# Side-chain swaps in a minibinder against a Peptidase M15A protein

The target is a Peptidase M15A C-terminal domain-containing protein from Pseudomonadota.

Target sequence: MNLKLSFHPEFCQDTLCHSDTALRCGLDNSCPPELLDNLGRLSALLGDIHRSLNICTGALKVNSGFRAEALNEKVGGVPNSQHCVGLAADVVCPEFGSPYDLALAIAQLPCEFDQLILEFGKWVHVSAAPLGQTPRRECLSIFSKDEGYLEGIVKR

Starting binder sequence: NIKKLLNLHFNKNYKDYKLKGIAIYEVEDKKGKEIRPLYRMILSVKKKGAKKPSAIYEDFPAEDIDIDDEDSVIKGFEKAVKVAIKKNKEEN

The predicted pose of the binder on its target:
Amino acid sequence: MNLKLSFHPEFCQDTLCHSDTALRCGLDNSCPPELLDNLGRLSALLGDIHRSLNICTGALKVNSGFRAEALNEKVGGVPNSQHCVGLAADVVCPEFGSPYDLALAIAQLPCEFDQLILEFGKWVHVSAAPLGQTPRRECLSIFSKDEGYLEGIVKR
Amino acid sequence: NIKKLLNLHFNKNYKDYKLKGIAIYEVEDKKGKEIRPLYRMILSVKKKGAKKPSAIYEDFPAEDIDIDDEDSVIKGFEKAVKVAIKKNKEEN
């Protein structure tokens, strides 16, 4: 019996693959079939976070989810980005709190994120682990490329 | 069920505020060889008319909260709410 991961209604393929940049630049940002299991795992993680914090429908915003390689280059993403394999999303929830508040709250949940990164004080990068890998629950912050990654969710 | 209880209690007793998020979980605090259960409450509150919400978490020793006793849970929640409201006033 093949189990298919279903997508959470708030974090469907359309939501996770939507990119205004891709539309403006004429780039195809459809998730390839071989990555749909990854995208489903990401959807489940985001759904778990949304449910766990009891956040209003639509309040957890996905700024960037899946990025095709061309889109990732266009937005200045790193070549081995978790976004490119459908495992990461950049999220905000102004109705809940600042990006710092959101990152810290997610870090305090028992959910099985792989990485949780407060990026530039502006959004939260959250990722699921690939199938067969134990989620690291690694918490990082980055405020500039020169400074690099800091351990933990750091307030600035 | 417990989130519904806390939502109803908040809305009844803190009419100047909105509860923007609530989580309660049992977590473990490890000190050396000893594992101590805690209840963690995460909440976000916003005063009506304020510009932004504020979020906090509070940990309570599991012996201080009887999760099966509504009054005990509410008493713990009240402590967390007061912290969150103070933060929301300071941030707005």

All structures and effects described here come from computation, and none was measured in an experiment.

## Trial 1: I22L

Binder residue I22, on the first strand, makes a backbone-to-backbone hydrogen bond with target L53 and rests against target N54. Swapping it for leucine gives a predicted gain, and I22L enters the baseline.

L22 keeps the hydrogen bond but no longer leans on N54. No new contact accounts for the gain. Moving the side chain's branch one carbon outward may simply let the two backbones meet more comfortably.

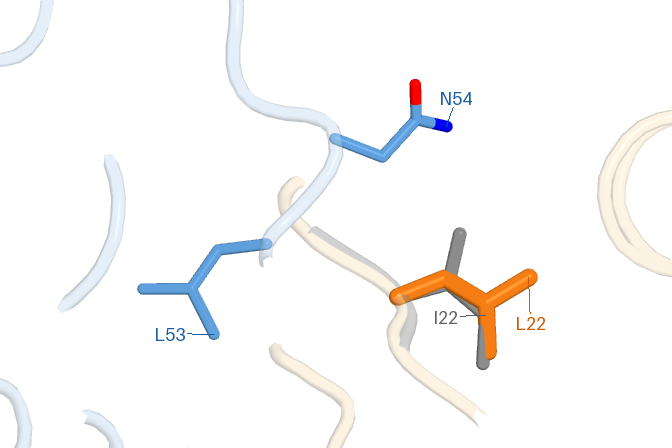
I22L beside target L53 and N54, with the old side chain in gray, the new one in orange and target residues in blue. Here and below, any dashes link polar atoms that lie close in one sampled model; the description keeps to bonds found in a majority of the models.

## Trial 2: K46R

K46, on the binder's second strand, has no lasting contact with the target. With arginine in its place, computed binding is essentially unchanged, so the baseline keeps lysine.

R46 finds no partner on the target either. Trading one long, positive side chain for another plausibly matters little where neither is engaged.

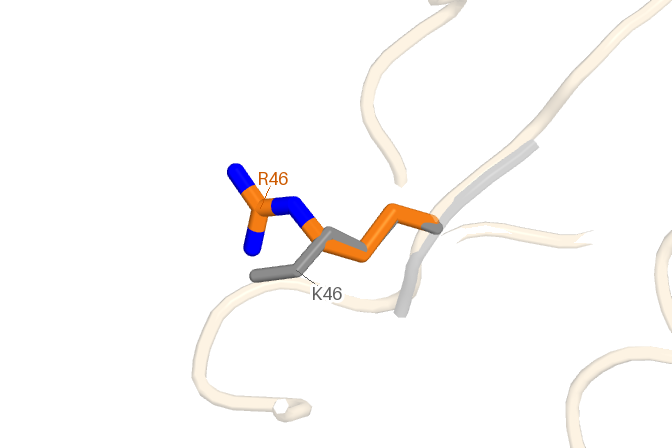
K46R, with no target residue near enough to be drawn.

## Trial 3: K3Q, Y25R, R40Y and E91S

Binder K3, in the first helix, hydrogen-bonds to the backbone of target R51 and S52. Y25, on the first strand, bonds to the backbone of target Q108 and L109 and lies against L109 and P110. R40, on the second strand, presses on target Q108 and bonds to both its backbone and its side chain. E91, in the second helix, sits near the like charge of target D101. With all four swapped, the design scores far below the baseline and is dropped.

The binder now docks differently. Q3 and S91 have no steady partners, R25 forms a salt bridge with target D48, and Y40 meets target H8. Losing three sets of hydrogen bonds probably outweighs any relief of charge repulsion, although no single swap can be blamed. A new salt bridge means little when the original anchors are gone.

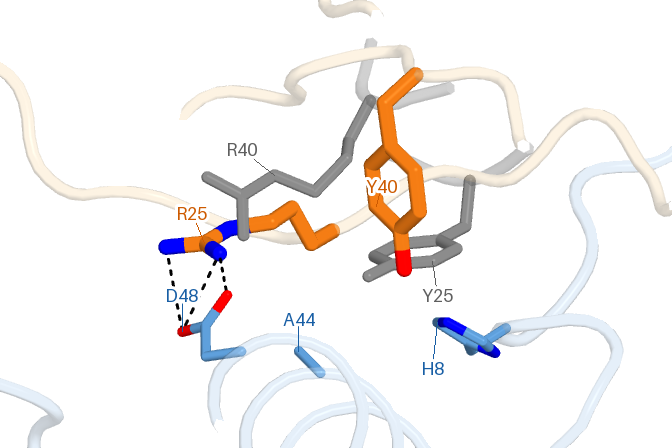
Y25R and R40Y near target H8, A44 and D48, with the old binder laid onto the new pose.

## Trial 4: K20Y, G21S, A23Y and P53M

On the binder's first strand, K20 forms a salt bridge with target E95, G21 grazes target L53, N54, I55 and F96, and A23 sits against L53. Binder P53, in a loop, rests on target E95 and F96. Changing all four brings a large predicted loss, and the baseline stands.

The variant cannot be placed reliably on the target, so its contacts are unknown. Glycine and alanine allow a close approach, and larger residues may push the strand away. The missing positive charge or a less rigid loop could also contribute.

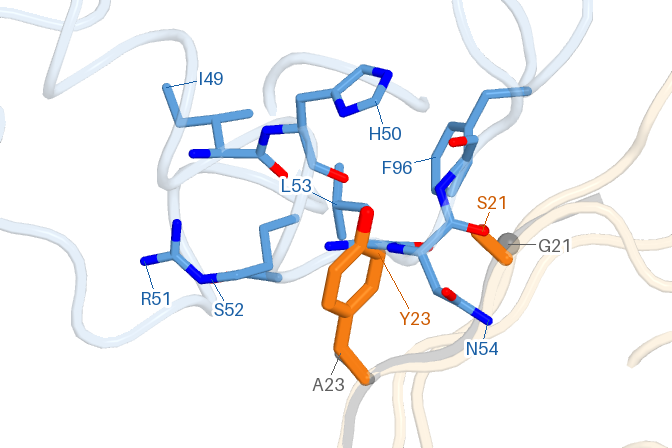
A23Y and G21S laid onto the earlier pose, among target I49 through I55 and F96.

## Trial 5: N7S

N7, in the binder's first helix, only brushes target N54. The serine version scores about level with the baseline and is not adopted.

S7 brushes N54 just as lightly. This position seems to lie at the rim of the interface, where either small polar residue will do.

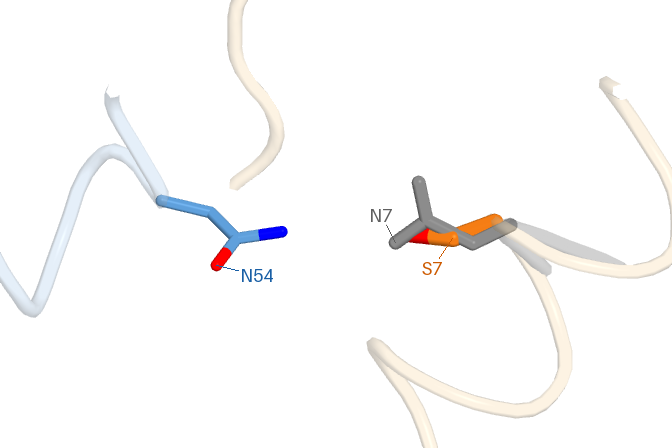
N7S next to target N54.

## Trial 6: A55S

A55, on the binder's third strand, nestles against target F96 and D101. Serine adds a single hydroxyl group. Computed binding goes down sharply, and alanine stays.

S55 still meets F96 but no longer rests on D101. Contacts shift elsewhere too: binder I42 loses target L53, and binder Y25 gives up its bonds to the backbone of target Q108 and L109 while gaining a hydrogen bond and packing with target S52. A hydroxyl is costly to bury without a partner, and in a snug spot it may nudge the whole sheet.

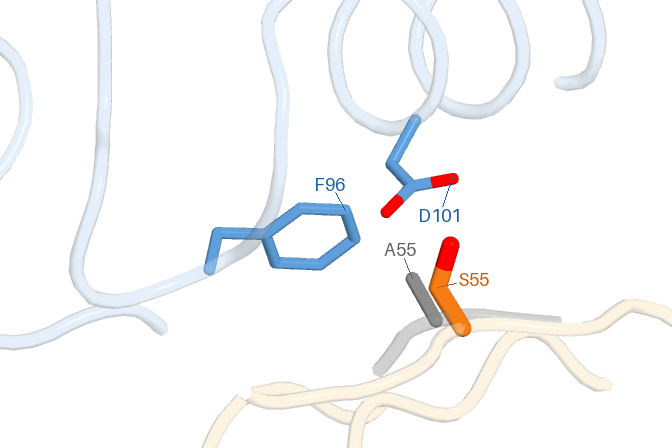
A55S with target F96 and D101.

## Trial 7: I42K

From the binder's second strand, I42 contacts target L53, Q108 and L109. The design with lysine here is expected to be a far weaker binder and is set aside.

No dependable model of the complex emerges. The likely difficulty is that two target leucines make a greasy site, well suited to isoleucine but unable to compensate for burying a charge.

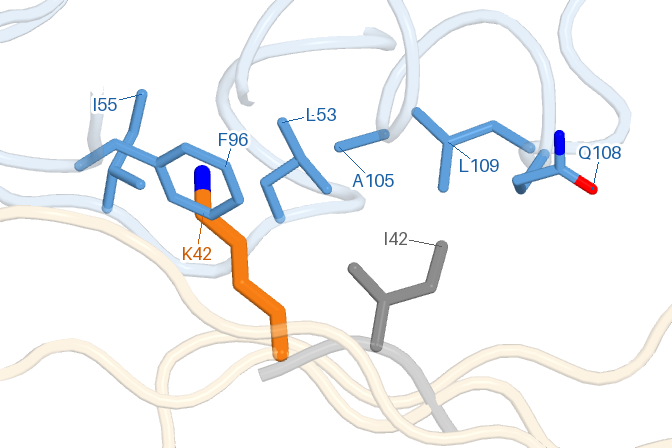
I42K laid onto the earlier pose, with target L53, I55, F96, A105, Q108 and L109.

## Trial 8: L22I, Y25F, R40Y and A55H

Binder L22, whose backbone pairs with target L53, returns to isoleucine. The other swaps replace Y25, which engages target Q108 through P110, R40, which holds target Q108, and A55, which lies against target F96 and D101. The combination is expected to hurt badly, and none of it is kept.

The binder's position becomes uncertain. Histidine may be too bulky where even serine is poorly tolerated, and tyrosine is unlikely to reproduce the hydrogen bonds of R40. A joint loss like this does not show that every swap in it is harmful.

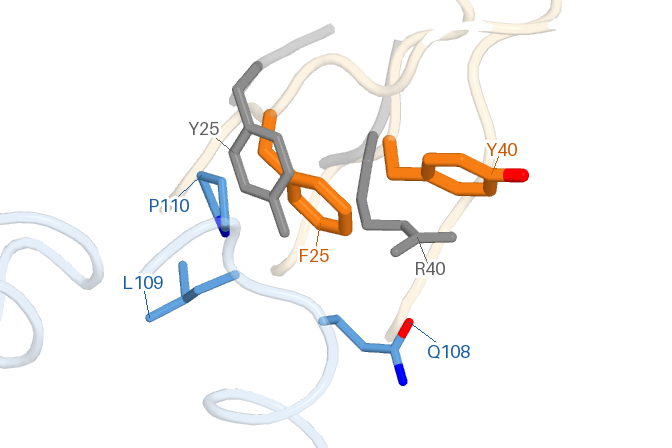
Y25F and R40Y laid onto the earlier pose, beside target Q108, L109 and P110.

## Trial 9: K3V, K20V, I42Q and Y57F

Binder K3 bonds to the backbone of target R51 and S52, K20 pairs with target E95, and I42 touches target L53, Q108 and L109. Y57, on the third strand, lies on target L104 and Q108. With these four replaced, computed binding falls steeply, leaving the baseline as it is.

There is no trustworthy pose to inspect. Valine can supply neither lysine's polar interactions, and glutamine puts a polar group between the target's leucines, echoing I42K. Either could explain the loss, and the separate effect of Y57F is unknown.

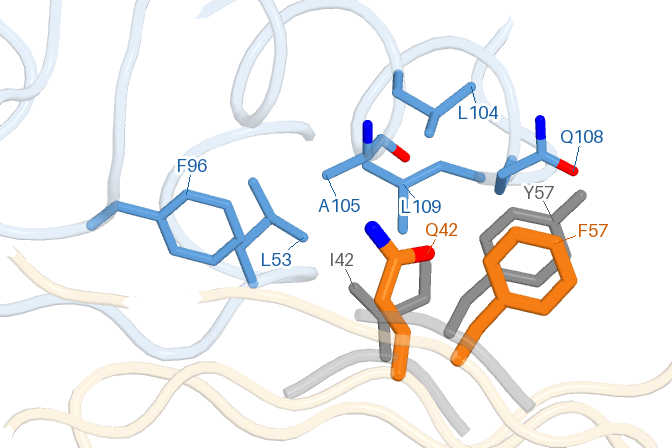
I42Q and Y57F laid onto the earlier pose, with target L53, F96, L104, A105, Q108 and L109.

## Trial 10: S54Y

S54, on the binder's third strand, makes only glancing contact with target D101. Tyrosine produces a large predicted loss, so serine remains.

The variant has no well-defined placement, and the faint original contact does not explain so big an effect. The ring may crowd the area near binder A55 or disturb the binder's own fold. A lightly engaged position does not always have room to grow.

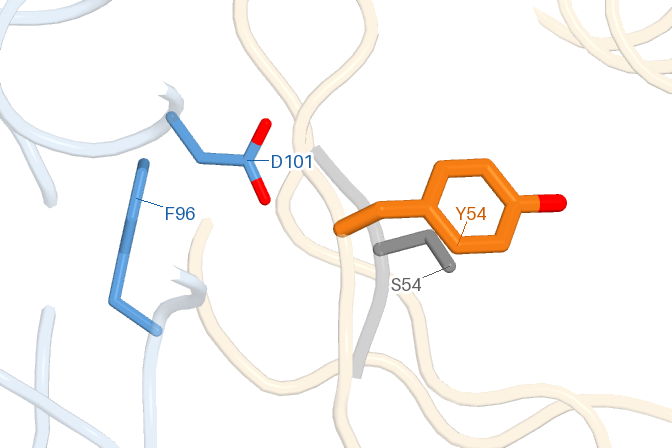
S54Y near target F96 and D101.

## Trial 11: A55Y

Binder A55, in contact with target F96 and D101, now becomes tyrosine. This design scores far below the baseline and is discarded.

Again the complex cannot be modelled with confidence. An aromatic ring might look like a good partner for F96, but it needs space. Together with A55S, the result suggests that this position calls for a side chain that is both small and nonpolar.

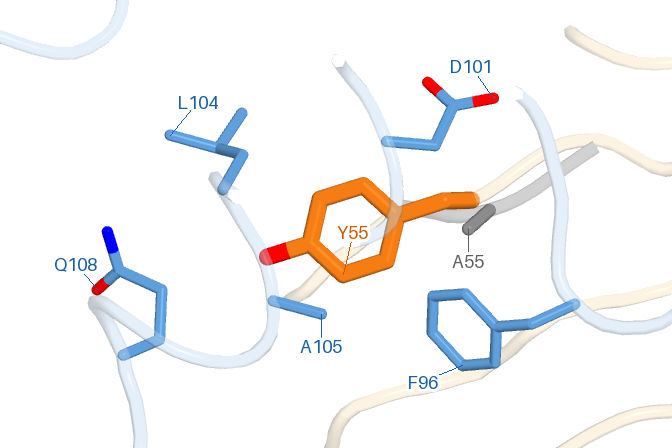
A55Y with target F96, D101, L104, A105 and Q108.

## Trial 12: Y25F, M41F, K46R and K82E

Binder Y25 lies on target L109 and P110 and hydrogen-bonds to the backbone of Q108 and L109. M41 and K46 on the second strand, and K82 in the second helix, have no steady contact with the target. The variant is expected to be a stronger binder, and all four swaps join the baseline.

F25 loses the hydrogen bonds but sits against target Q108, L109 and P110, which suggests that the ring matters more than the hydroxyl. F41, R46 and E82 remain unengaged, and binder E91 is no longer close to target D101. Better ring packing, less repulsion or changes within the binder could each contribute. K46R was neutral alone, but the credit cannot be assigned further. Y25F was also part of trial 8, so a swap from a losing group can be worth another try.

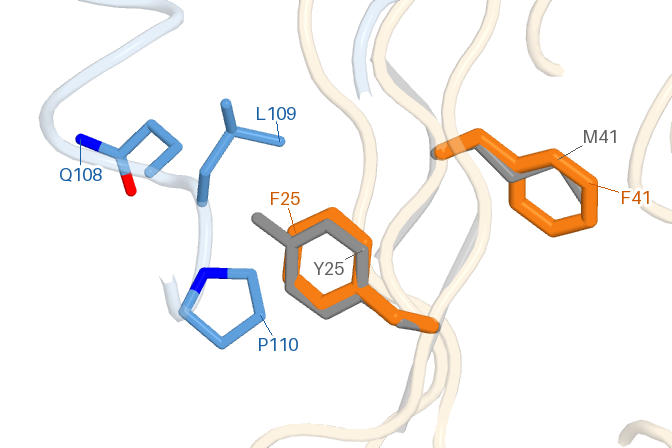
Y25F and M41F, with target Q108, L109 and P110.

## Trial 13: P53D

In the current baseline, binder loop residue P53 rests on target F96. Aspartate is expected to hurt greatly, and proline is retained.

No reliable docking is found. Aspartate would bring a charge against the F96 ring and near the acidic target E95, while removing proline's restraint on the loop. Any of these might cause the loss.

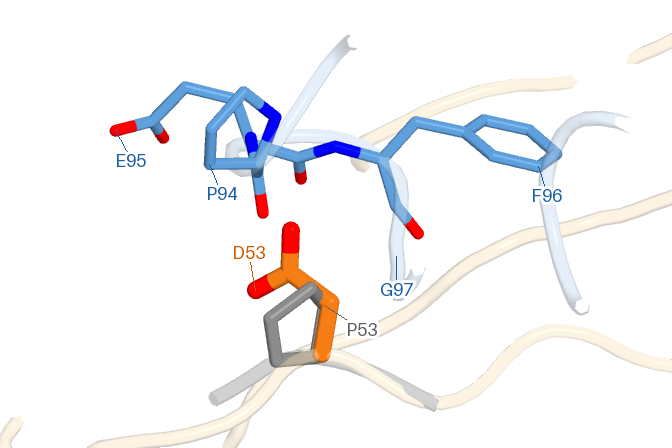
P53D laid onto the earlier pose, beside target P94, E95, F96 and G97.

## Trial 14: L22M

Binder L22 meets target L53 through a hydrogen bond between their backbones. Methionine leaves predicted binding about the same, so leucine stays.

M22 makes the same bond, which needs no particular side chain. Both leucine and methionine lack isoleucine's branch next to the backbone, consistent with the reading of trial 1.

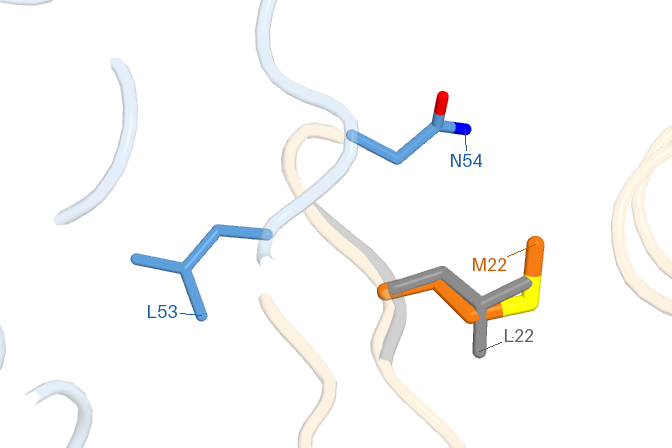
L22M beside target L53 and N54.

## Trial 15: I24F

I24, on the binder's first strand, makes no sustained contact with the target. With phenylalanine there, computed binding goes up, and the swap is carried forward.

F24 does not engage the target either, and neighbouring F25 stops resting on target Q108, so the contacts do not explain the gain. Side chains alternate faces along a strand, and with A23 and F25 facing the target, F24 may act through the binder's own packing.

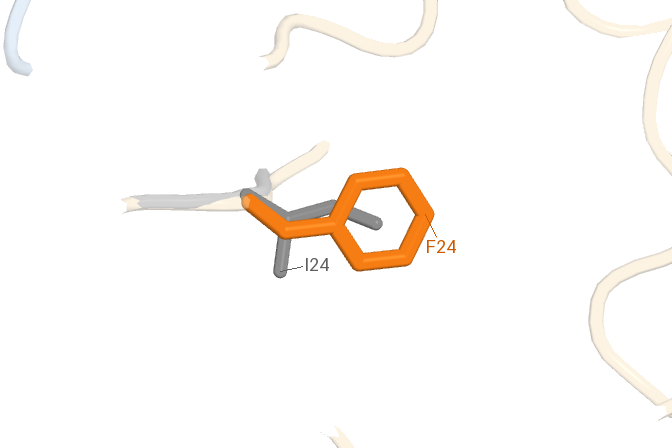
I24F, with no target residue close enough to appear.

## The final design

The best design overall is the one from trial 15. It carries I22L, I24F, Y25F, M41F, K46R and K82E, has a confidently modelled interface, and is expected to be a far stronger binder than the starting design.

Final binder sequence: NIKKLLNLHFNKNYKDYKLKGLAFFEVEDKKGKEIRPLYRFILSVRKKGAKKPSAIYEDFPAEDIDIDDEDSVIKGFEKAVEVAIKKNKEEN

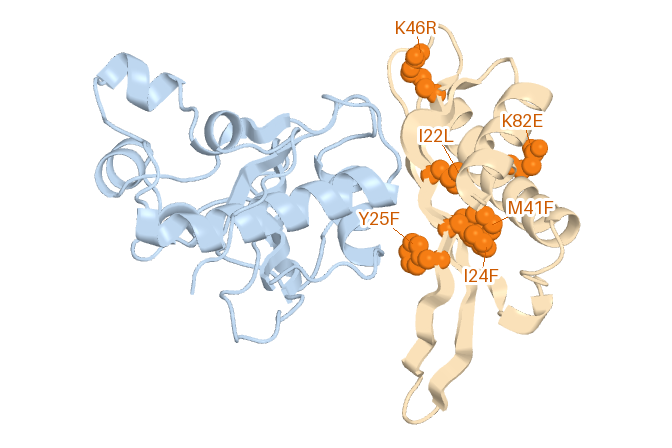
The whole final complex, with the target in pale blue, the binder in pale orange and side chains that differ from the start as orange spheres.

## What this target wants from a binder

The predictions favor a sheet with a close-fitting, nonpolar centre. Binder I42 supplies a hydrophobic side chain to target L53, A105, Q108 and L109. Small residues sit nearby, with A23 against target L53 and A55 against target F96 and D101, while binder P53 also covers F96. Aromatic rings extend the patch, F25 on target L109 and P110, and Y57 on target L104 and Q108.

Polar contacts surround this centre. Binder K3 reaches the backbone of target R51 and S52, K20 pairs with target E95, R40 holds target Q108, and S44 bonds to the backbone of target F96. The three basic residues were changed only in groups and S44 not at all, so their individual worth is inferred. At binder position 22, which pairs with the backbone of target L53, leucine or methionine is favored over isoleucine.

The predictions argue against charge at binder positions 42 and 53, a hydroxyl or added bulk at 55, a large ring at 54, and removing several polar anchors at once. They favor keeping the centre intact, making conservative swaps at its edge, and exploring positions that do not touch the target, as with phenylalanine at 24.